The target is precorrin-2 dehydrogenase from Staphylococcus.

Target sequence: MIPLMFDISDKQVVVIGGGKVAERRVQTLAQYTKHILVISPTLTDVLQKLFENSVIKWCKREFQVADVQTASLIIVATNDSATNKQVLEAKPHHALVNYAEDVTAGDIAFPSILQRGKLTLSVSTQGASPRTHFSNTTRIS

Starting nanobody, numbered sequentially like the target: QVQLVESGGGLVQVGGSLRLSCVVSGSIFALYTVGWYRQAPGKRREMVADISVVDKTKYAGSVKGRFTISRDNAKKTSYLQMNNVKPEDTGVYYCRLNNQNSYWGQGTQVTVSS

All structures and outcomes here are computed predictions, and none is a laboratory measurement.

## Mutant 1

Changing the binder's Leu31 to Ile in CDR1 and Asp55 to Arg in CDR2 gives a mutant that scores far below the starting design. Leu31 originally packs against target Ala30, Gln31, Leu50 and Val55, while Asp55 forms a salt bridge with target Lys49. The mutant has no reliable pose. Isoleucine's branching near the backbone may fit poorly, and arginine could repel Lys49, but the two effects cannot be separated.

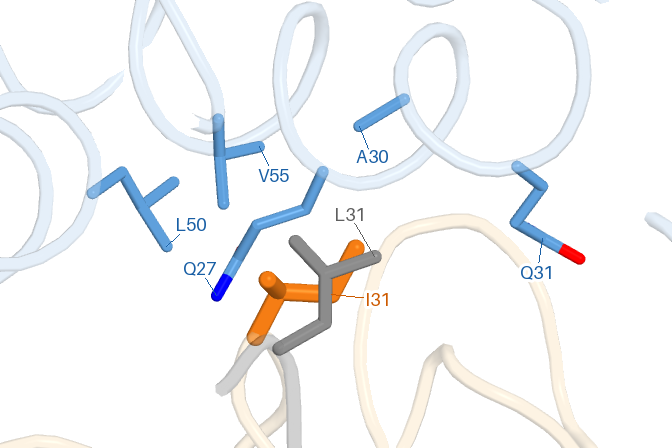
Leu31 to Ile beside target Gln27, Ala30, Gln31, Leu50 and Val55, with the old side chain gray, the new one orange and target residues blue. These views use one predicted model apiece and draw its polar contacts as dashes; only those that persist from model to model count as bonds in the text.

## Mutant 2

With Asn99 to Leu in CDR3, the modelled interaction gets stronger. Asparagine only grazes target Gln31, whereas leucine rests against both Gln27 and Gln31 on the target helix. The carbon portions of these glutamines probably offer a good surface for a nonpolar side chain. This mutant becomes the working design.

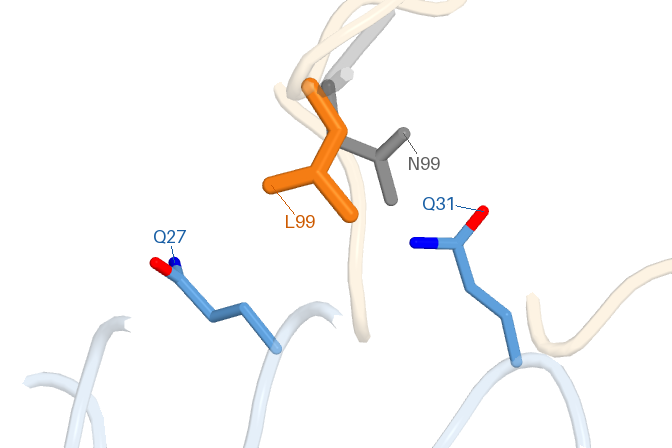
Asn99 to Leu with target Gln27 and Gln31.

## Mutant 3

Val54 to Ile in CDR2 scores about level with the working design. Both side chains lie against target Asp45 and Val46, so the extra carbon finds no new partner. Valine stays.

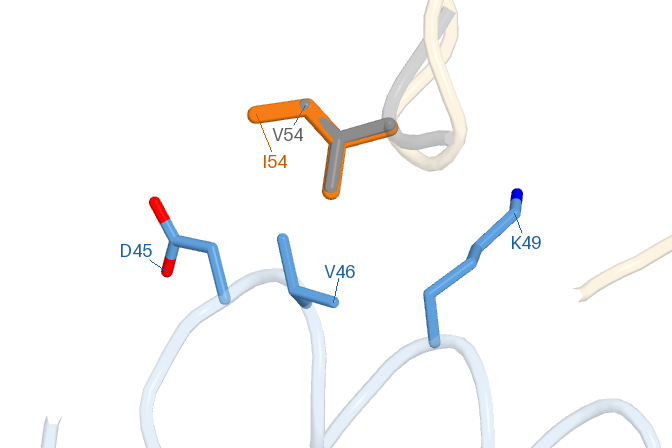
Val54 to Ile near target Asp45, Val46 and Lys49.

## Mutant 4

Tyr103 to Asp in CDR3 underperforms in silico by a wide margin. Tyrosine makes only glancing contact with target Gln115, and aspartate makes no lasting contact. The pose shifts: binder Gln100 and Asn101 gain contacts with target Gln115 and Gly117, respectively, but Leu99 loses its packing and Gln100 its hydrogen bond to target Thr28. The ring may support the loop's shape, since its own contact explains little. The substitution is dropped.

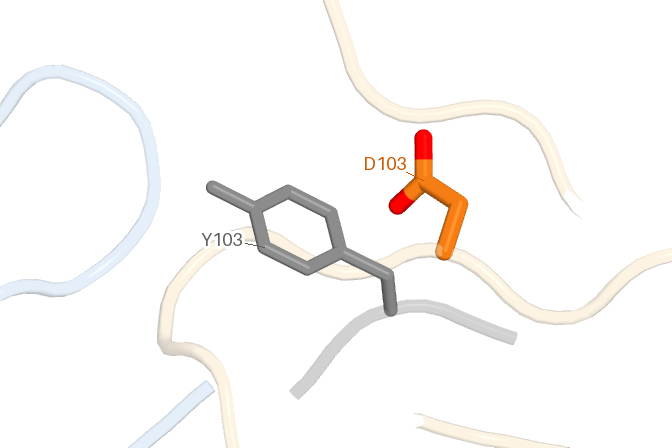
Tyr103 to Asp, with the old binder laid onto the new pose and no target residue close enough to draw.

## Mutant 5

Gln100 to Asp and Asn101 to Ile, both in CDR3, together outperform the working design in silico. Previously, Gln100 hydrogen-bonds to target Thr28, and Asn101 bonds to the backbone of target Ile113 and touches Leu114.

Asp100 now hydrogen-bonds to target Thr28 and Gln31 and packs against Gln31 and Ile113. Its backbone bonds to Gln31, Arg116 and the backbone of Gln115. Ile101 lies against target Gln31, Tyr32 and Gln115, with a backbone bond to Gln31. Elsewhere, binder Tyr32 meets target Gln31, binder Ser102 pairs backbones with target Gln115, and binder Arg96 approaches the similarly charged target Arg116.

CDR3 thus ties the target helix more extensively to the strand, which plausibly explains the gain, though neither substitution can be credited alone. Both are carried forward.

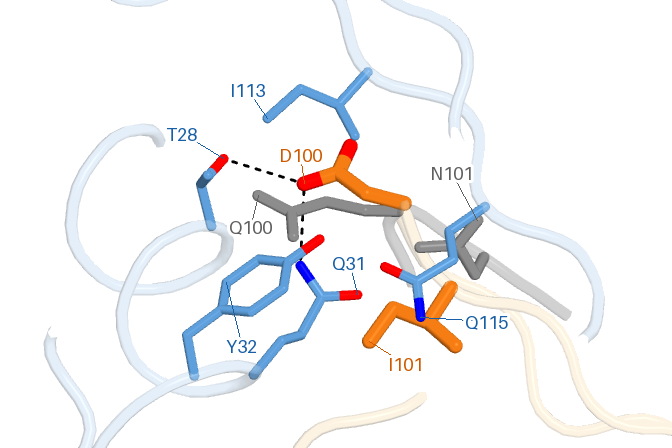
Gln100 to Asp and Asn101 to Ile with target Thr28, Gln31, Tyr32, Ile113 and Gln115, the old binder laid onto the new pose.

## Mutant 6

Leu31 to Arg in CDR1, paired with Ser102 to Met in CDR3, makes the modelled interaction much weaker. No dependable pose replaces the one in which Leu31 contacts target Ala30, Gln31 and Leu50 and Ser102 contacts target Gln115 and Arg116. A long, charged arginine probably suits the largely nonpolar leucine site poorly, but methionine may also contribute. Neither is kept.

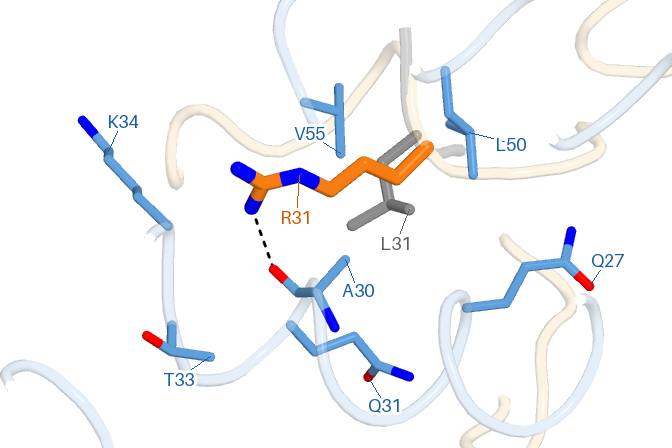
Leu31 to Arg among target residues including Ala30, Gln31, Leu50 and Val55.

## Mutant 7

The CDR3 substitutions Leu99 to Ser and Asp100 to Lys score far below the working design. Serine loses leucine's packing on target Gln27 and Gln31, and lysine merely brushes target Thr28. Binder Tyr32 also loses its contact with target Gln31, and Ile101 its backbone bond to it. Serine is probably too small, and lysine's side chain cannot accept hydrogen bonds as aspartate's does. Both are discarded.

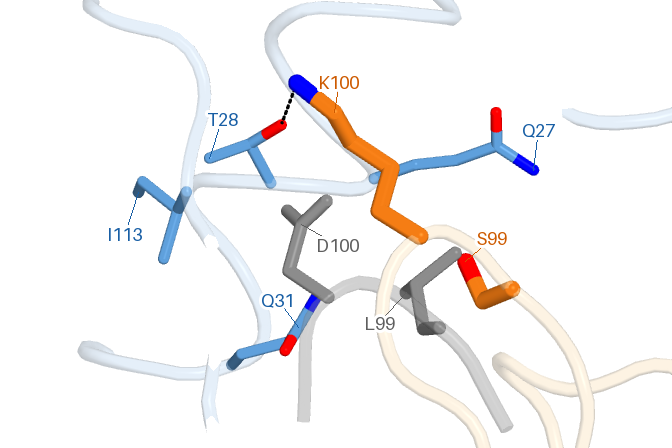
Leu99 to Ser and Asp100 to Lys with target Gln27, Thr28, Gln31 and Ile113.

## Mutant 8

Val54 to Ile, now alongside the revised CDR3, again leaves the modelled interaction essentially unchanged. Isoleucine covers the same target Asp45 and Val46 as valine, and the working design stands.

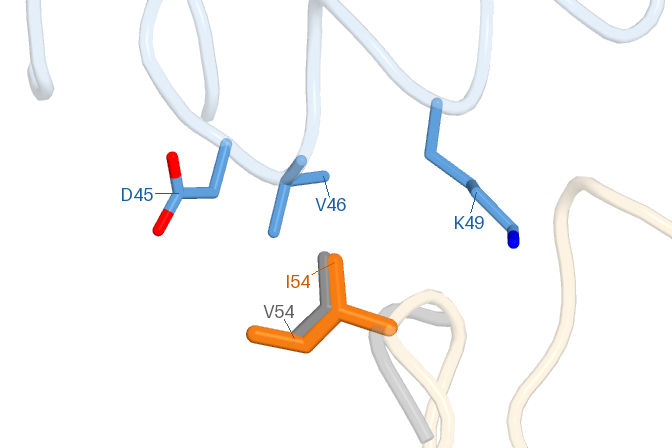
Val54 to Ile alongside target Asp45, Val46 and Lys49.

## Mutant 9

Asp100 to Gly underperforms in silico. Glycine retains no steady target contact, even through its backbone, and binder Tyr32 and Ile101 again lose their respective packing and backbone bond with target Gln31. This single substitution suggests that the aspartate side chain helps hold the surrounding loop in place, although glycine's flexibility may also matter. Asp100 stays.

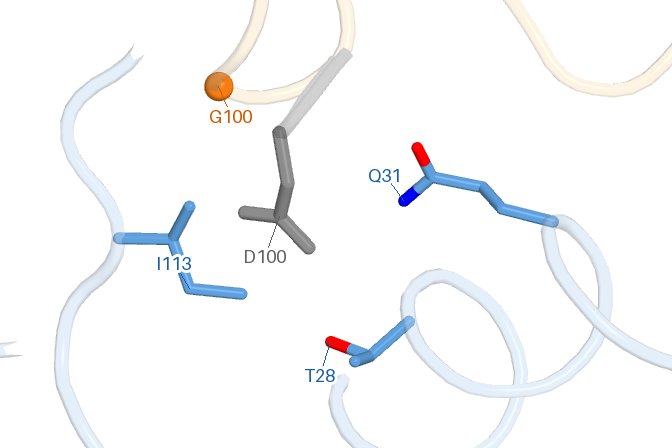
Asp100 to Gly with target Thr28, Gln31 and Ile113.

## Mutant 10

After Asp100 to Asn and Ile101 to Leu, the modelled interaction is far weaker. Leucine reproduces isoleucine's contacts, but asparagine keeps only the hydrogen bond to target Thr28 and the backbone bond to target Gln31. The backbone pairing of binder residues 100 and 102 with target Gln115 disappears. These losses hint that a neutral amide cannot replace the carboxylate, though leucine could also alter the loop. The pair is not adopted.

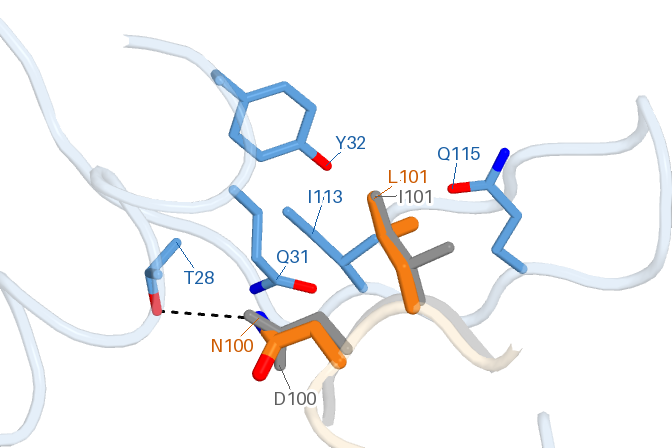
Asp100 to Asn and Ile101 to Leu with target Thr28, Gln31, Tyr32, Ile113 and Gln115.

## Mutant 11

Leu99 to Asn with Asp100 to Leu underperforms heavily in silico. Asn99 scarcely reaches target Gln27 and Gln31, while Leu100 keeps only the packing on target Ile113 and loses all of aspartate's hydrogen bonds. These adjacent positions appear to need opposite chemistry, nonpolar at 99 and polar at 100. The working design is retained.

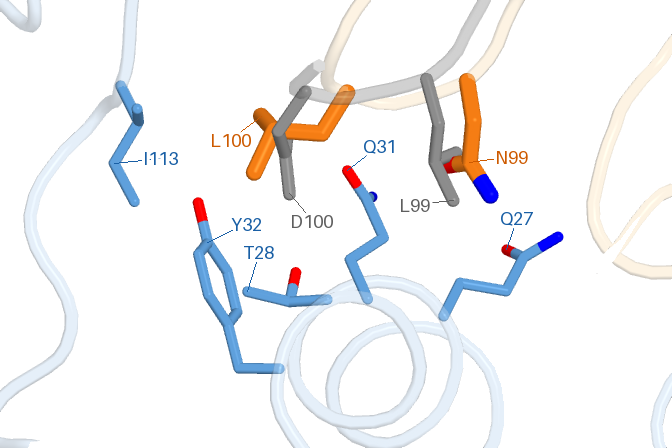
Leu99 to Asn and Asp100 to Leu with target Gln27, Thr28, Gln31, Tyr32 and Ile113.

## Mutant 12

Leu31 to Phe scores far below the working design. Leucine's fit against target Ala30, Gln31 and Leu50 gives way to an uncertain pose. Phenylalanine is also hydrophobic and is the only substitution here, so size and shape probably matter at this site. Leu31 remains.

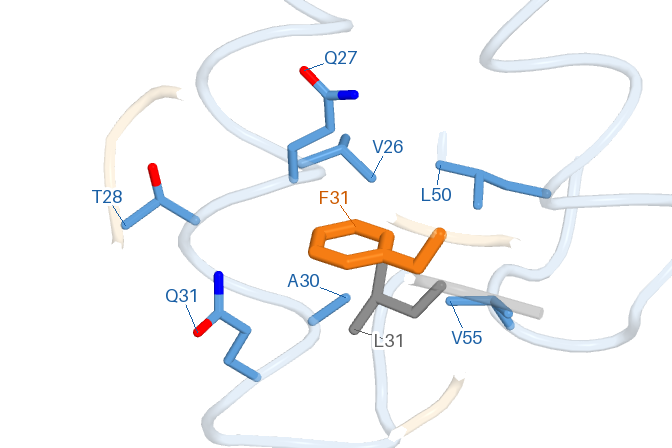
Leu31 to Phe among target residues including Gln27, Ala30, Gln31, Leu50 and Val55.

## Mutant 13

Ile28 to Gln in CDR1, combined with Val54 to Ile in CDR2, strengthens the modelled interaction. Ile28 contacts only target Val55. Glutamine keeps that contact, adds packing on target Lys34 and hydrogen-bonds to the backbone of target Ala30. Ile54 still rests on target Asp45 and Val46. Because Val54 to Ile alone makes no difference in this background, the gain probably comes from glutamine's reach and amide group. Both enter the working design.

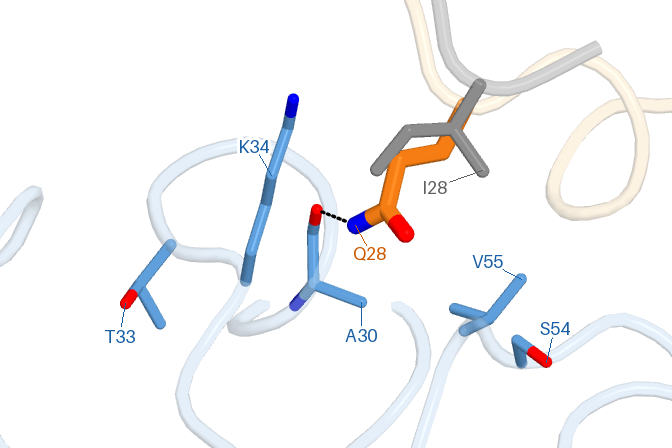
Ile28 to Gln with target Ala30, Thr33, Lys34, Ser54 and Val55.

## Mutant 14

Introducing Leu31 to Gln and Asp100 to Lys weakens the modelled interaction sharply. The mutant cannot be placed with confidence, so its contacts offer no explanation. It gives up both the nonpolar side chain facing target Ala30 and Leu50 and the carboxylate bonded to target Thr28 and Gln31, and either loss could be responsible. Neither substitution is kept.

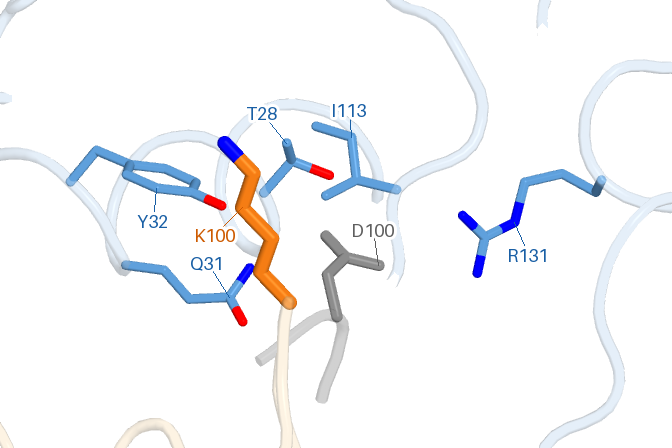
Asp100 to Lys with target Thr28, Gln31, Tyr32, Ile113 and Arg131, the mutant laid onto the earlier design's pose.

## Mutant 15

The binder substitutions Tyr32 to Ser in CDR1 and Arg96 to Asn in CDR3 score far below the working design. Tyrosine's packing on target Gln31 is lost, as is arginine's proximity to target Arg116, and neither replacement makes steady contact. The pose shifts, adding a few contacts but pulling binder Gln28 from target Ala30 and Val55, and binder Ala30 from target Asn53. Any relief of charge repulsion appears to be outweighed, perhaps because one or both original residues support the loops. Both substitutions are dropped.

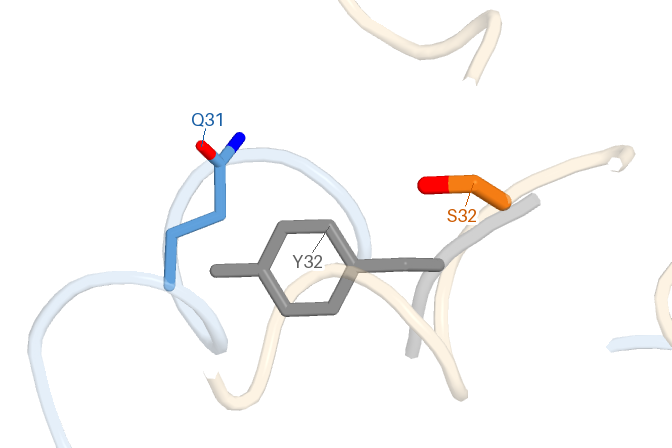
Binder Tyr32 to Ser with target Gln31.

## Final design and target preferences

Mutant 13 is the best overall and scores far above the starting design, with a confidently predicted interface. It carries Ile28 to Gln, Val54 to Ile, Asn99 to Leu, Gln100 to Asp and Asn101 to Ile.

Final sequence: QVQLVESGGGLVQVGGSLRLSCVVSGSQFALYTVGWYRQAPGKRREMVADISVIDKTKYAGSVKGRFTISRDNAKKTSYLQMNNVKPEDTGVYYCRLNLDISYWGQGTQVTVSS

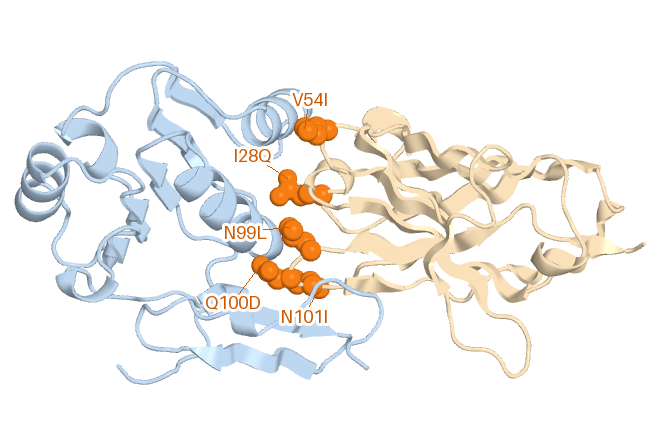
The final complex, with the target pale blue, the binder pale orange and side chains that differ from the start as orange spheres.

The predictions favor a binder that surrounds target Gln31 and links its helix to the Ile113–Arg116 strand. In CDR3, this means nonpolar leucine at 99 and the short, hydrogen-bond-accepting aspartate at 100, with Ile101 packing beside it and Ser102 pairing backbones with the strand. In CDR1, they favor leucine at 31 against target Ala30 and Leu50, and glutamine at 28 to reach the target backbone. Binder position 54 accepts valine or isoleucine, while the final model retains the salt bridge from binder Asp55 to target Lys49.

The predictions argue against a bulky ring at binder position 31, glycine at 100 and aspartate in place of Tyr103. Other replacements at 31 and 100, and those of binder Tyr32, Asp55, Arg96 and Ser102, fare badly only as members of pairs, so the case for avoiding each is less certain.